An antibody Fv against a HicA family toxin

A surface crowded with carboxylates is costly to cover, because each buried charge gives up water and needs a partner in its place. This site on a bacterial HicA family toxin, from a type II toxin-antitoxin system, poses that problem across an acidic N-terminal segment, a central loop and a glutamate-rich C-terminal helix.

Target sequence: MAEGDTDLLELMRRTRRGWGQSDFDRLYRSFGFREITRPRAPHRVYVHPEFTELRATVGWHRALAKGYATTAVRLIDTLLSRQAEQEREEEKGDST

Starting antibody Fv: VH: EVQLVESGGGLVQPGGSLRLSCAASEFTISRYYMSWVRQAPGKGLEWVSVIYRNGVTDYADSVKGRFTISRDSSKNTLYLQMNSLRAEDTAVYYCARVRNSGRFTYWGQGTLVTVSS VL: DIQMTQPPSPLFASVGDRVTITCRASQSITIALAWYQQKPGKAPKLLIYKAKTLQSGVPSRFSGSGSETEFTLTISSLQPDDFATYYCQQTFDNTLTFGQGTKVEIK

Predicted structure:
């Protein structure tokens, strides 16, 4: 539903290191993901409410940022592809 | 032309319940995100709730636990069930069709809900 | 939550004036901003999205600008039909916060 932080997405695509949990939180939330982290878990879990197969885990360790960024870029590219298809269908103006 | 027509507004006492309806024409509501937005008299707009195409719902914090958005695809109608109503819920309630980008492209004319003793 | 601030005061203007309405976000929202027009007793109407993209059917005298935290709606030559209240809305995240509105009134 949201526009998404496409600038941050492109930065992560180009540089997969140096990102913390707050960067991934901003990224995922801006693309409409919900955090479903269980209480006291050491990591955050994000899922898209419409495309529930799109889910990811983000831990506390900055050393693992490359893996988290690679996952985020892949999931959000998939989301954007799904949303582009929906936009084309909306432009057709379907009435049933 | 796309049309959205709200109904079911009226006067209700605090603690009461009311169900709003929004009849859609010229499009299938389950193919779009649908939302409720309200406006207190003389005040600005406040997002209330959304239903996604897959039926997942979300709510503003001010209404969570009290309001339920739903739809009936066979009647092409969106609903807002409002329970435990408070004076601050007094507003014109609009239904709106929402694009993937989160913008509201089509709005109904609104229905007034007044919560007063 | 992202707060959207429009300085709340009537803007007094005459037909033909250039009118500028501002909106500020409490954090960067990139260009994820929409503008709406609302007349008394009527539903809002979408004017602009993505800060500067005109919605289909909106007159070209309306334009938008800005990015990050500061945004502007401009009406290049005010027409009688443009006396209304204007709202900004952030579309950056799913909370979809609106500004408080700016009313344009006849001078």
């Amino acid at each position: 539903m949201a526009e998404g932080d496409t600038d941050l997405l492109e930065l992560m695509r180009r540089t997969r290191r140096g990102w913390g949990q707050s960067d991934f939180d901003r990224l995922y939330r801006s693309f409409g993901f919900r955090e479903i982290t269980r209480p006291r878990a050491p990591h955050r879990v994000y899922v898209h409410p419409e495309f529930t197969e799109l889910r990811a885990t983000v831990g506390w360790h900055r050393a693992l940022a490359k893996g988290y960024a690679t996952t985020a870029v892949r999931l959000i590219d998939t989301l954007l592809s799904r949303q582009a298809e929906q936009e084309r269908e909306e432009e057709k103006g379907d009435s049933t | 032309e796309v049309q959205l027509v709200e109904s079911g507004g009226g006067l209700v006492q605090p603690g009461g319940s009311l169900r709003l309806s929004c009849a859609a024409s010229e499009f299938t509501i389950s193919r779009y995100y649908m939302s409720w937005v309200r406006q207190a008299p003389g005040k600005g707009l406040e997002w209330v709730s959304v239903i996604y195409r897959n039926g997942v719902t979300d709510y503003a914090d001010s209404v969570k636990g009290r309001f339920t958005i739903s739809r009936d695809s066979s009647k092409n109608t969106l609903y807002l069930q409002m329970n435990s109503l408070r004076a601050e819920d007094t507003a014109v309630y609009y239904c709106a069709r929402v694009r993937n980008s989160g913008r509201f492209t089509y709005w109904g004319q609104g229905t007034l809900v007044t919560v007063s003793s | 939550d992202i707060q959207m601030t429009q300085p709340p005061s009537p803007l007094f203007a005459s037909v033909g004036d250039r009118v500028t309405i501002t909106c500020r976000a409490s954090q960067s929202i990139t260009i994820a901003l929409a503008w709406y027009q609302q007349k008394p007793g009527k539903a809002p109407k979408l004017l602009i999205y993505k800060a500067k993209t005109l919605q289909s059917g909106v007159p070209s005298r309306f334009s938008g600008s800005g990015s990050e935290t500061e945004f502007t709606l401009t009406i290049s030559s005010l027409q009688p039909d443009d006396f209304a209240t204007y709202y900004c809305q952030q579309t950056f995240d799913n909370t979809l916060t609106f500004g408080q509105g700016t009313k344009v009134e006849i001078k």

Numbering is sequential along each chain and follows no antibody scheme. All structures and outcomes described here come from computation, and none has been measured in an experiment.

In the starting model, the heavy chain surrounds target Met1, lies against the loop at Pro49 and Glu50, and reaches the C-terminal helix. The light chain mainly meets the N-terminal segment. Each trial is compared with the parent sequence, meaning the best design up to that point.

Trial 1. Heavy-chain E26K is predicted to bind about as well as the parent sequence and is not kept. Neither glutamate nor lysine at this CDR-H1 position holds a lasting contact with the target. Although polar contacts appear elsewhere, a charge reversal outside the contact surface seems to offer little, even against an acidic target.

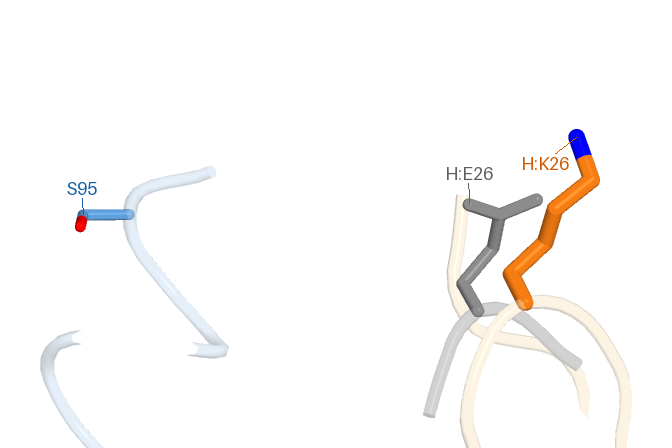
Heavy-chain E26K with target Ser95, showing the old side chain in gray, the new one in orange and the target in blue. Only one of the repeated predictions is pictured each time, with dashes for its possible hydrogen bonds; the description keeps to bonds found in a majority of the models.

Trial 2. With heavy-chain G102L and light-chain F92I, the Fv is predicted to bind far worse. In the parent sequence, Gly102 of CDR-H3 forms a main-chain hydrogen bond with target Met1, and Phe92 of CDR-L3 rests against target Asp5. The variant cannot be placed reliably on the target. Leucine may crowd the N terminus, but the two effects cannot be separated.

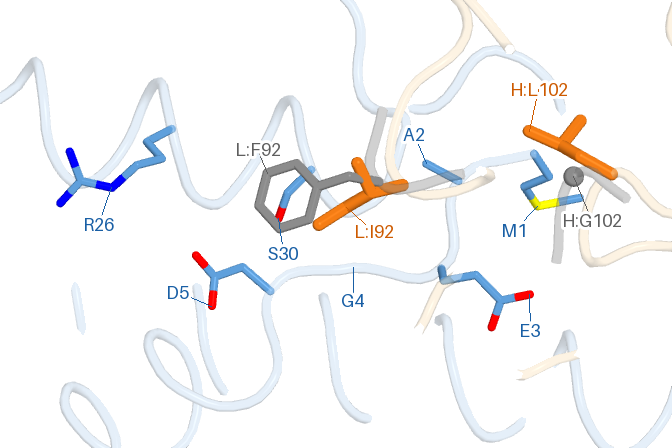
Light-chain F92I and heavy-chain G102L with target Met1 through Asp5, Arg26 and Ser30.

Trial 3. Heavy-chain Y33E is predicted to bind far worse. Tyr33, in CDR-H1, lies against target Met1 and Glu50 and hydrogen-bonds to the latter. No dependable complex emerges with glutamate, which plausibly both removes the ring's contact surface and brings a repelling charge toward Glu50.

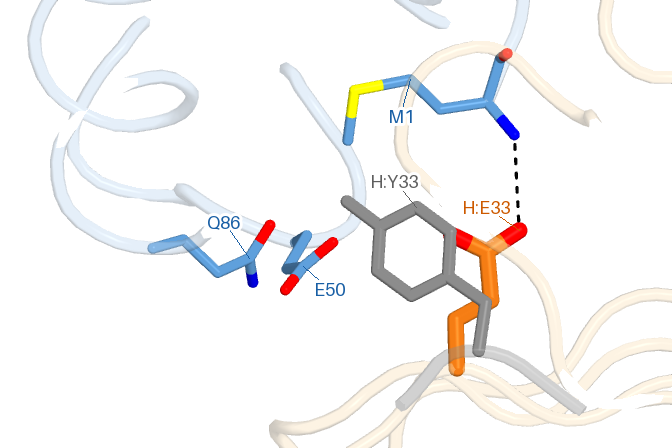
Heavy-chain Y33E with target Met1, Glu50 and Gln86.

Trial 4. Pairing heavy-chain N54Y with light-chain F92L gives a design that is predicted to bind far worse. Asn54 of CDR-H2 normally hydrogen-bonds to the backbone of target Pro49 and Glu50, an arrangement that tyrosine is unlikely to reproduce. Leucine meanwhile replaces the ring beside target Asp5. The resulting geometry is uncertain, and either substitution could be responsible.

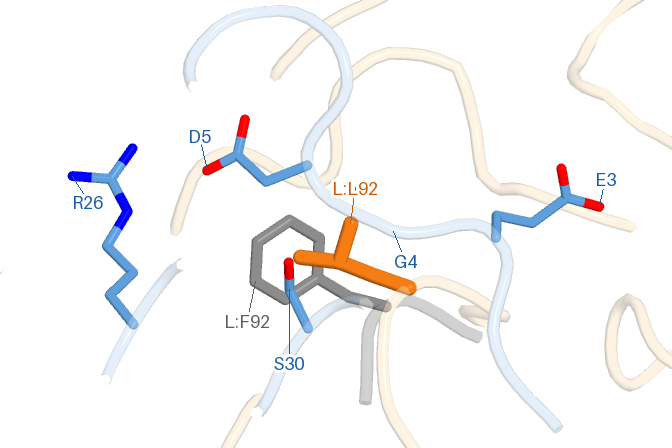
Light-chain F92L with target Asp5, Arg26, Ser30 and nearby residues.

Trial 5. The heavy-chain Y33G variant is predicted to bind worse. Glycine leaves no side chain to cover target Met1 or engage Glu50, and the model settles on no clear arrangement. Since no charge is introduced, the loss suggests that the tyrosine itself contributes, although added backbone flexibility may also matter.

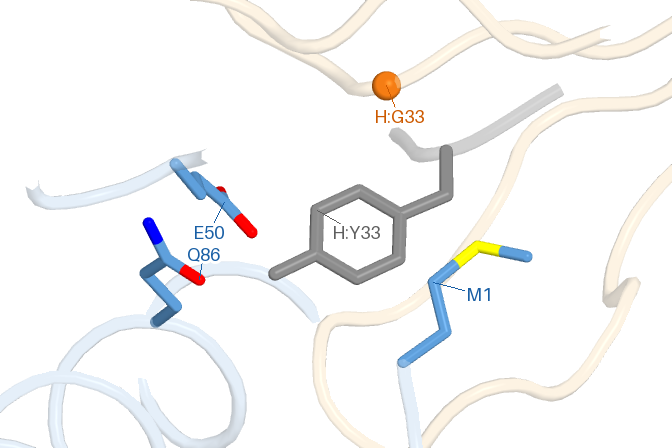
Heavy-chain Y33G with target Met1, Glu50 and Gln86.

Trial 6. Heavy-chain N54G together with light-chain N94D is predicted to bind far worse. Both asparagines hydrogen-bond to target backbone, Asn54 at Pro49 and Glu50, and Asn94 of CDR-L3 at Ala2. Neither glycine nor aspartate offers a side-chain donor, which may explain the result, but without a trustworthy structure or separate tests the cause stays open.

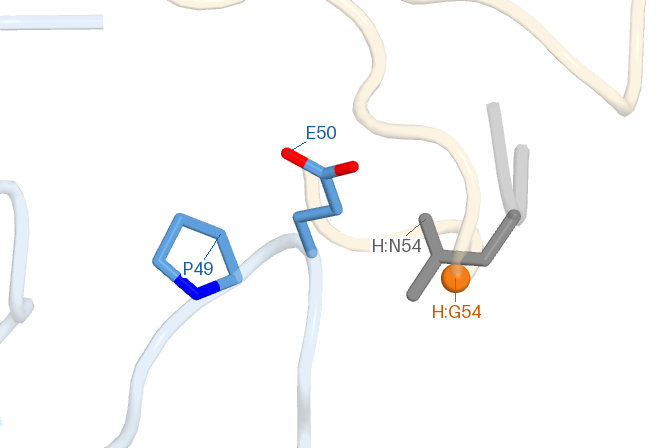
Heavy-chain N54G with target Pro49 and Glu50.

Trial 7. Heavy-chain N100F is predicted to bind better and enters the parent sequence. Asn100 of CDR-H3 hydrogen-bonds to target Gln86 and the backbone of Gln83. Phenylalanine instead lies against both glutamines, while its main chain bonds to that of target Ala2. Around target Met1, heavy-chain Tyr52 gains contact as heavy-chain Gly102 loses its hydrogen bond and light-chain Leu96 its packing. Light-chain Asn94 also releases Ala2. The helix, though polar, apparently offers methylene groups that a ring can usefully cover.

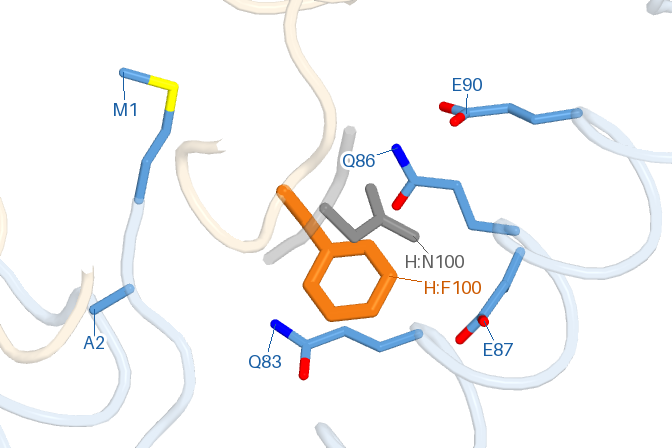
Heavy-chain N100F with target Met1, Ala2, Gln83, Gln86, Glu87 and Glu90.

Trial 8. With heavy-chain G102N, the design is predicted to bind far worse. Gly102 now only grazes target Met1 and Ala2, and asparagine finds no stable partner. Heavy-chain Val50 and Tyr52 both lose their hold on Met1, and gains elsewhere do not compensate. Glycine probably matters for the space it leaves or the loop shape it allows.

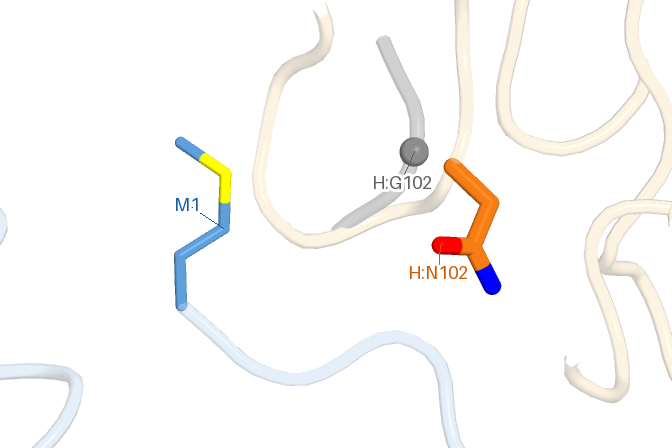
Heavy-chain G102N with target Met1.

Trial 9. The heavy-chain pair R97Y and R103M is predicted to bind far worse. Within CDR-H3, Arg97 forms a salt bridge with target Asp94, while Arg103 lightly brushes Glu3 and Glu87. The variant has no well-defined placement. Removing positive charge beside so many carboxylates is a likely cause, though each arginine's share is unknown.

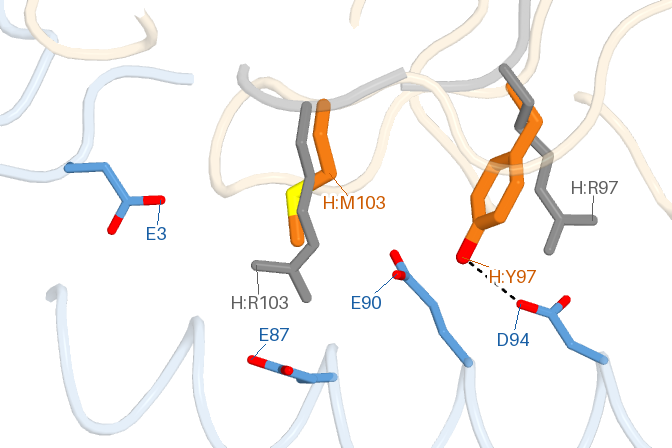
Heavy-chain R97Y and R103M with target Glu3, Glu87, Glu90 and Asp94.

Trial 10. Heavy-chain Y32W and F100H together leave predicted binding essentially unchanged, so the parent sequence stands. In CDR-H1, Trp32 extends the tyrosine's contact with target Glu90 to Asp94. His100 retains target Ala2 and Gln83 but exchanges packing against Gln86 for a hydrogen bond to Glu87. Heavy-chain Tyr52 shifts from target Met1 to Glu50. Gains and losses may cancel, or both substitutions may be nearly neutral.

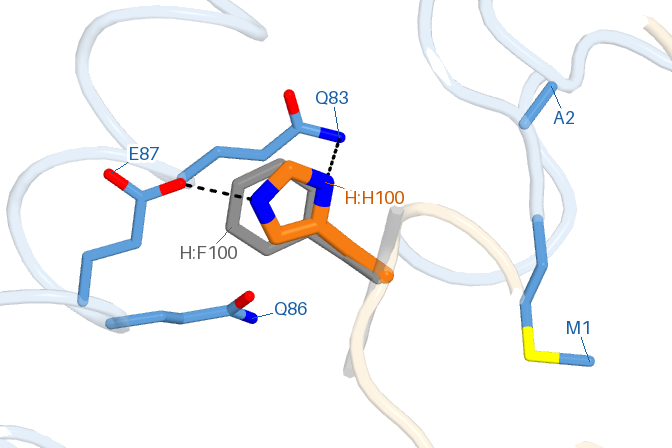
Heavy-chain F100H with target Met1, Ala2, Gln83, Gln86 and Glu87.

Trial 11. Light-chain F92Y is predicted to bind better and is carried forward. Phe92 already touches target Asp5 and Ser30. Tyrosine preserves those contacts, reaches Arg26 and hydrogen-bonds to Asp5, so the hydroxyl seems to give the carboxylate a partner at no cost in packing. Elsewhere, heavy-chain Arg53 gains a salt bridge with target Glu89, and light-chain Glu68 no longer sits close to the like charge of target Asp7.

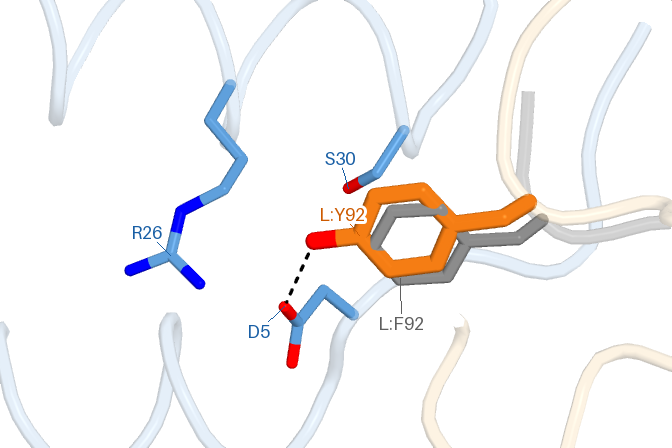
Light-chain F92Y with target Asp5, Arg26 and Ser30.

Trial 12. Combining heavy-chain Y32W with light-chain T30R yields an Fv that is predicted to bind better, and both join the parent sequence. Thr30 of CDR-L1 scarcely reaches target Asp5, whereas arginine forms salt bridges with Asp5 and Asp7. Trp32 covers target Gly93 and Asp94 as well as Glu90, and heavy-chain Tyr33 gains a hydrogen bond to target Gln86. The neutral result with Trp32 in trial 10 hints that the arginine matters, but neither substitution is tested alone.

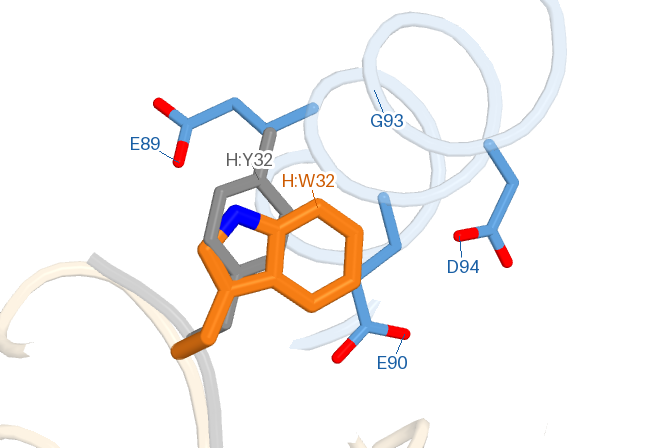
Heavy-chain Y32W with target Glu89, Glu90, Gly93 and Asp94.

Trial 13. Heavy-chain D58G is predicted to bind worse. This CDR-H2 position makes only marginal contact with target Arg34 before and after, so its own contacts do not explain the result. Heavy-chain Trp32 and Arg97 lose touch with target Gly93, which may reflect an indirect shift in the fit.

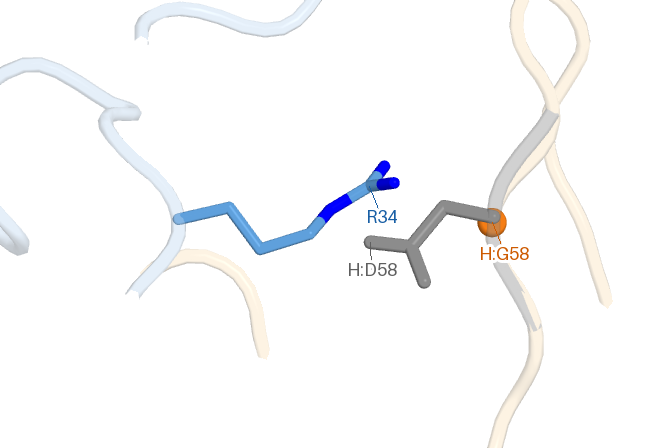
Heavy-chain D58G with target Arg34.

Trial 14. With heavy-chain Y33F and V50W, the Fv is predicted to bind far worse. Phe33 still lies against target Met1 and Glu50 but lacks the hydroxyl that bonds to Gln86. Trp50 of CDR-H2 touches Met1 as valine does, while heavy-chain Arg53 loses packing and a hydrogen bond at target Glu50. The missing hydroxyl, the added bulk or both could be at fault.

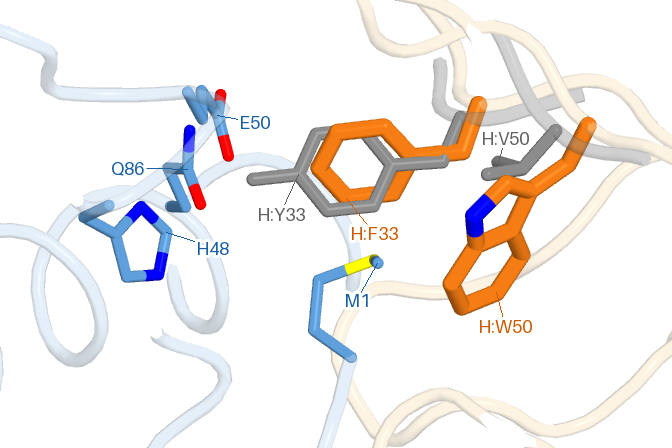
Heavy-chain Y33F and V50W with target Met1, His48, Glu50 and Gln86.

Trial 15. The light-chain Y92S variant is predicted to bind far worse. Serine gives up the hydrogen bond to target Asp5 and the packing against Asp5, Arg26 and Ser30, leaving only glancing contacts. A hydroxyl appears useful here when a ring carries it to its partner and fills the space between.

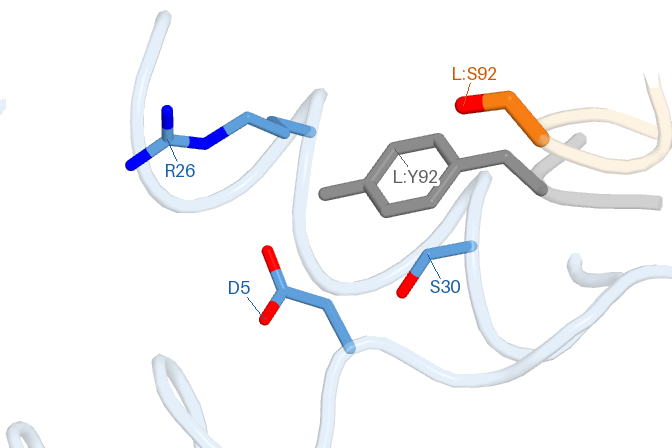
Light-chain Y92S with target Asp5, Arg26 and Ser30.

Trial 16. Heavy-chain R99S is predicted to bind far worse. Arg99 of CDR-H3 forms salt bridges with target Glu90, Glu91 and Asp94, whereas serine merely skims Met1. This single substitution supports the inference that the helix's acidic cluster needs a long, positively charged partner.

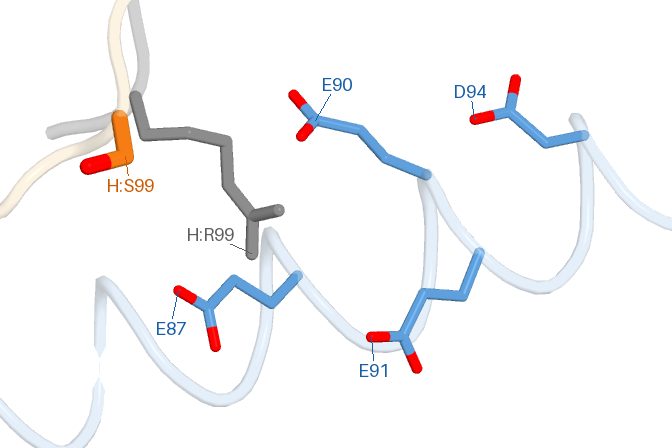
Heavy-chain R99S with target Glu87, Glu90, Glu91 and Asp94.

Trial 17. With heavy-chain Y33N, the design is predicted to bind far worse. Asparagine hydrogen-bonds to target Glu50 but loses the tyrosine's packing against Met1 and Glu50 and its bond to Gln86. A short polar group apparently cannot replace a ring that spans separate parts of the site.

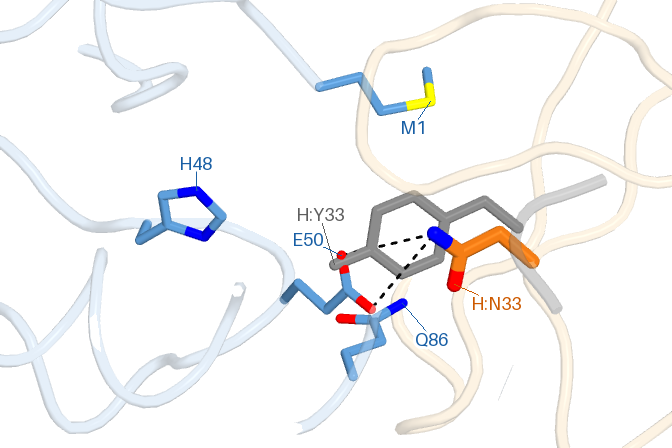
Heavy-chain Y33N with target Met1, His48, Glu50 and Gln86.

The best design is that of trial 12, carrying heavy-chain Y32W and N100F with light-chain T30R and F92Y. It is predicted to bind far better than the starting Fv, and its interface is modelled with confidence.

Final sequence: VH: EVQLVESGGGLVQPGGSLRLSCAASEFTISRWYMSWVRQAPGKGLEWVSVIYRNGVTDYADSVKGRFTISRDSSKNTLYLQMNSLRAEDTAVYYCARVRFSGRFTYWGQGTLVTVSS VL: DIQMTQPPSPLFASVGDRVTITCRASQSIRIALAWYQQKPGKAPKLLIYKAKTLQSGVPSRFSGSGSETEFTLTISSLQPDDFATYYCQQTYDNTLTFGQGTKVEIK

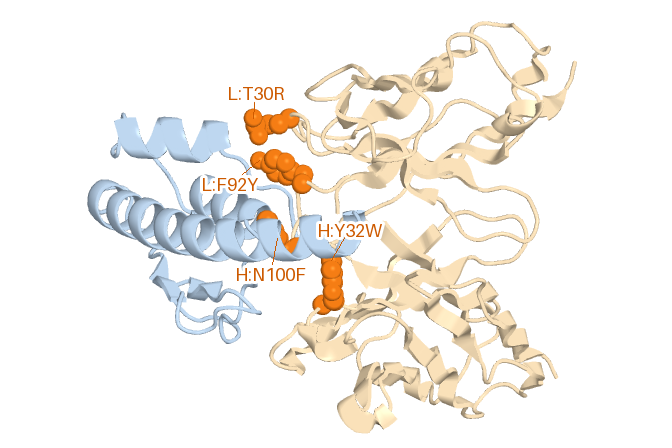
The final complex, with the target in pale blue, the binder in pale orange and side chains that differ from the start as orange spheres.

The predictions favor a binder that meets this target's carboxylates with arginines and covers the neighboring surface with aromatic rings. Along the target's C-terminal helix, that means heavy-chain Arg97 and Arg99 for charge and Phe100 against Gln83 and Gln86, with Trp32 accommodated nearby. At the N-terminal segment, light-chain Tyr92 supplies both ring and hydroxyl to target Asp5, and light-chain Arg30 pairs with Asp5 and Asp7, although its benefit is seen only alongside heavy-chain Trp32. Between these regions, heavy-chain Tyr33 links target Met1, Glu50 and Gln86, and heavy-chain Asn54 offers an amide to the central loop's backbone.

The predictions disfavor removing the ring at heavy-chain 33 or light-chain 92, stripping positive charge from CDR-H3, enlarging heavy-chain Gly102 or reducing heavy-chain Asp58 to glycine. Replacing heavy-chain Asn54 or enlarging heavy-chain Val50 also looks risky, though that evidence comes only from paired substitutions.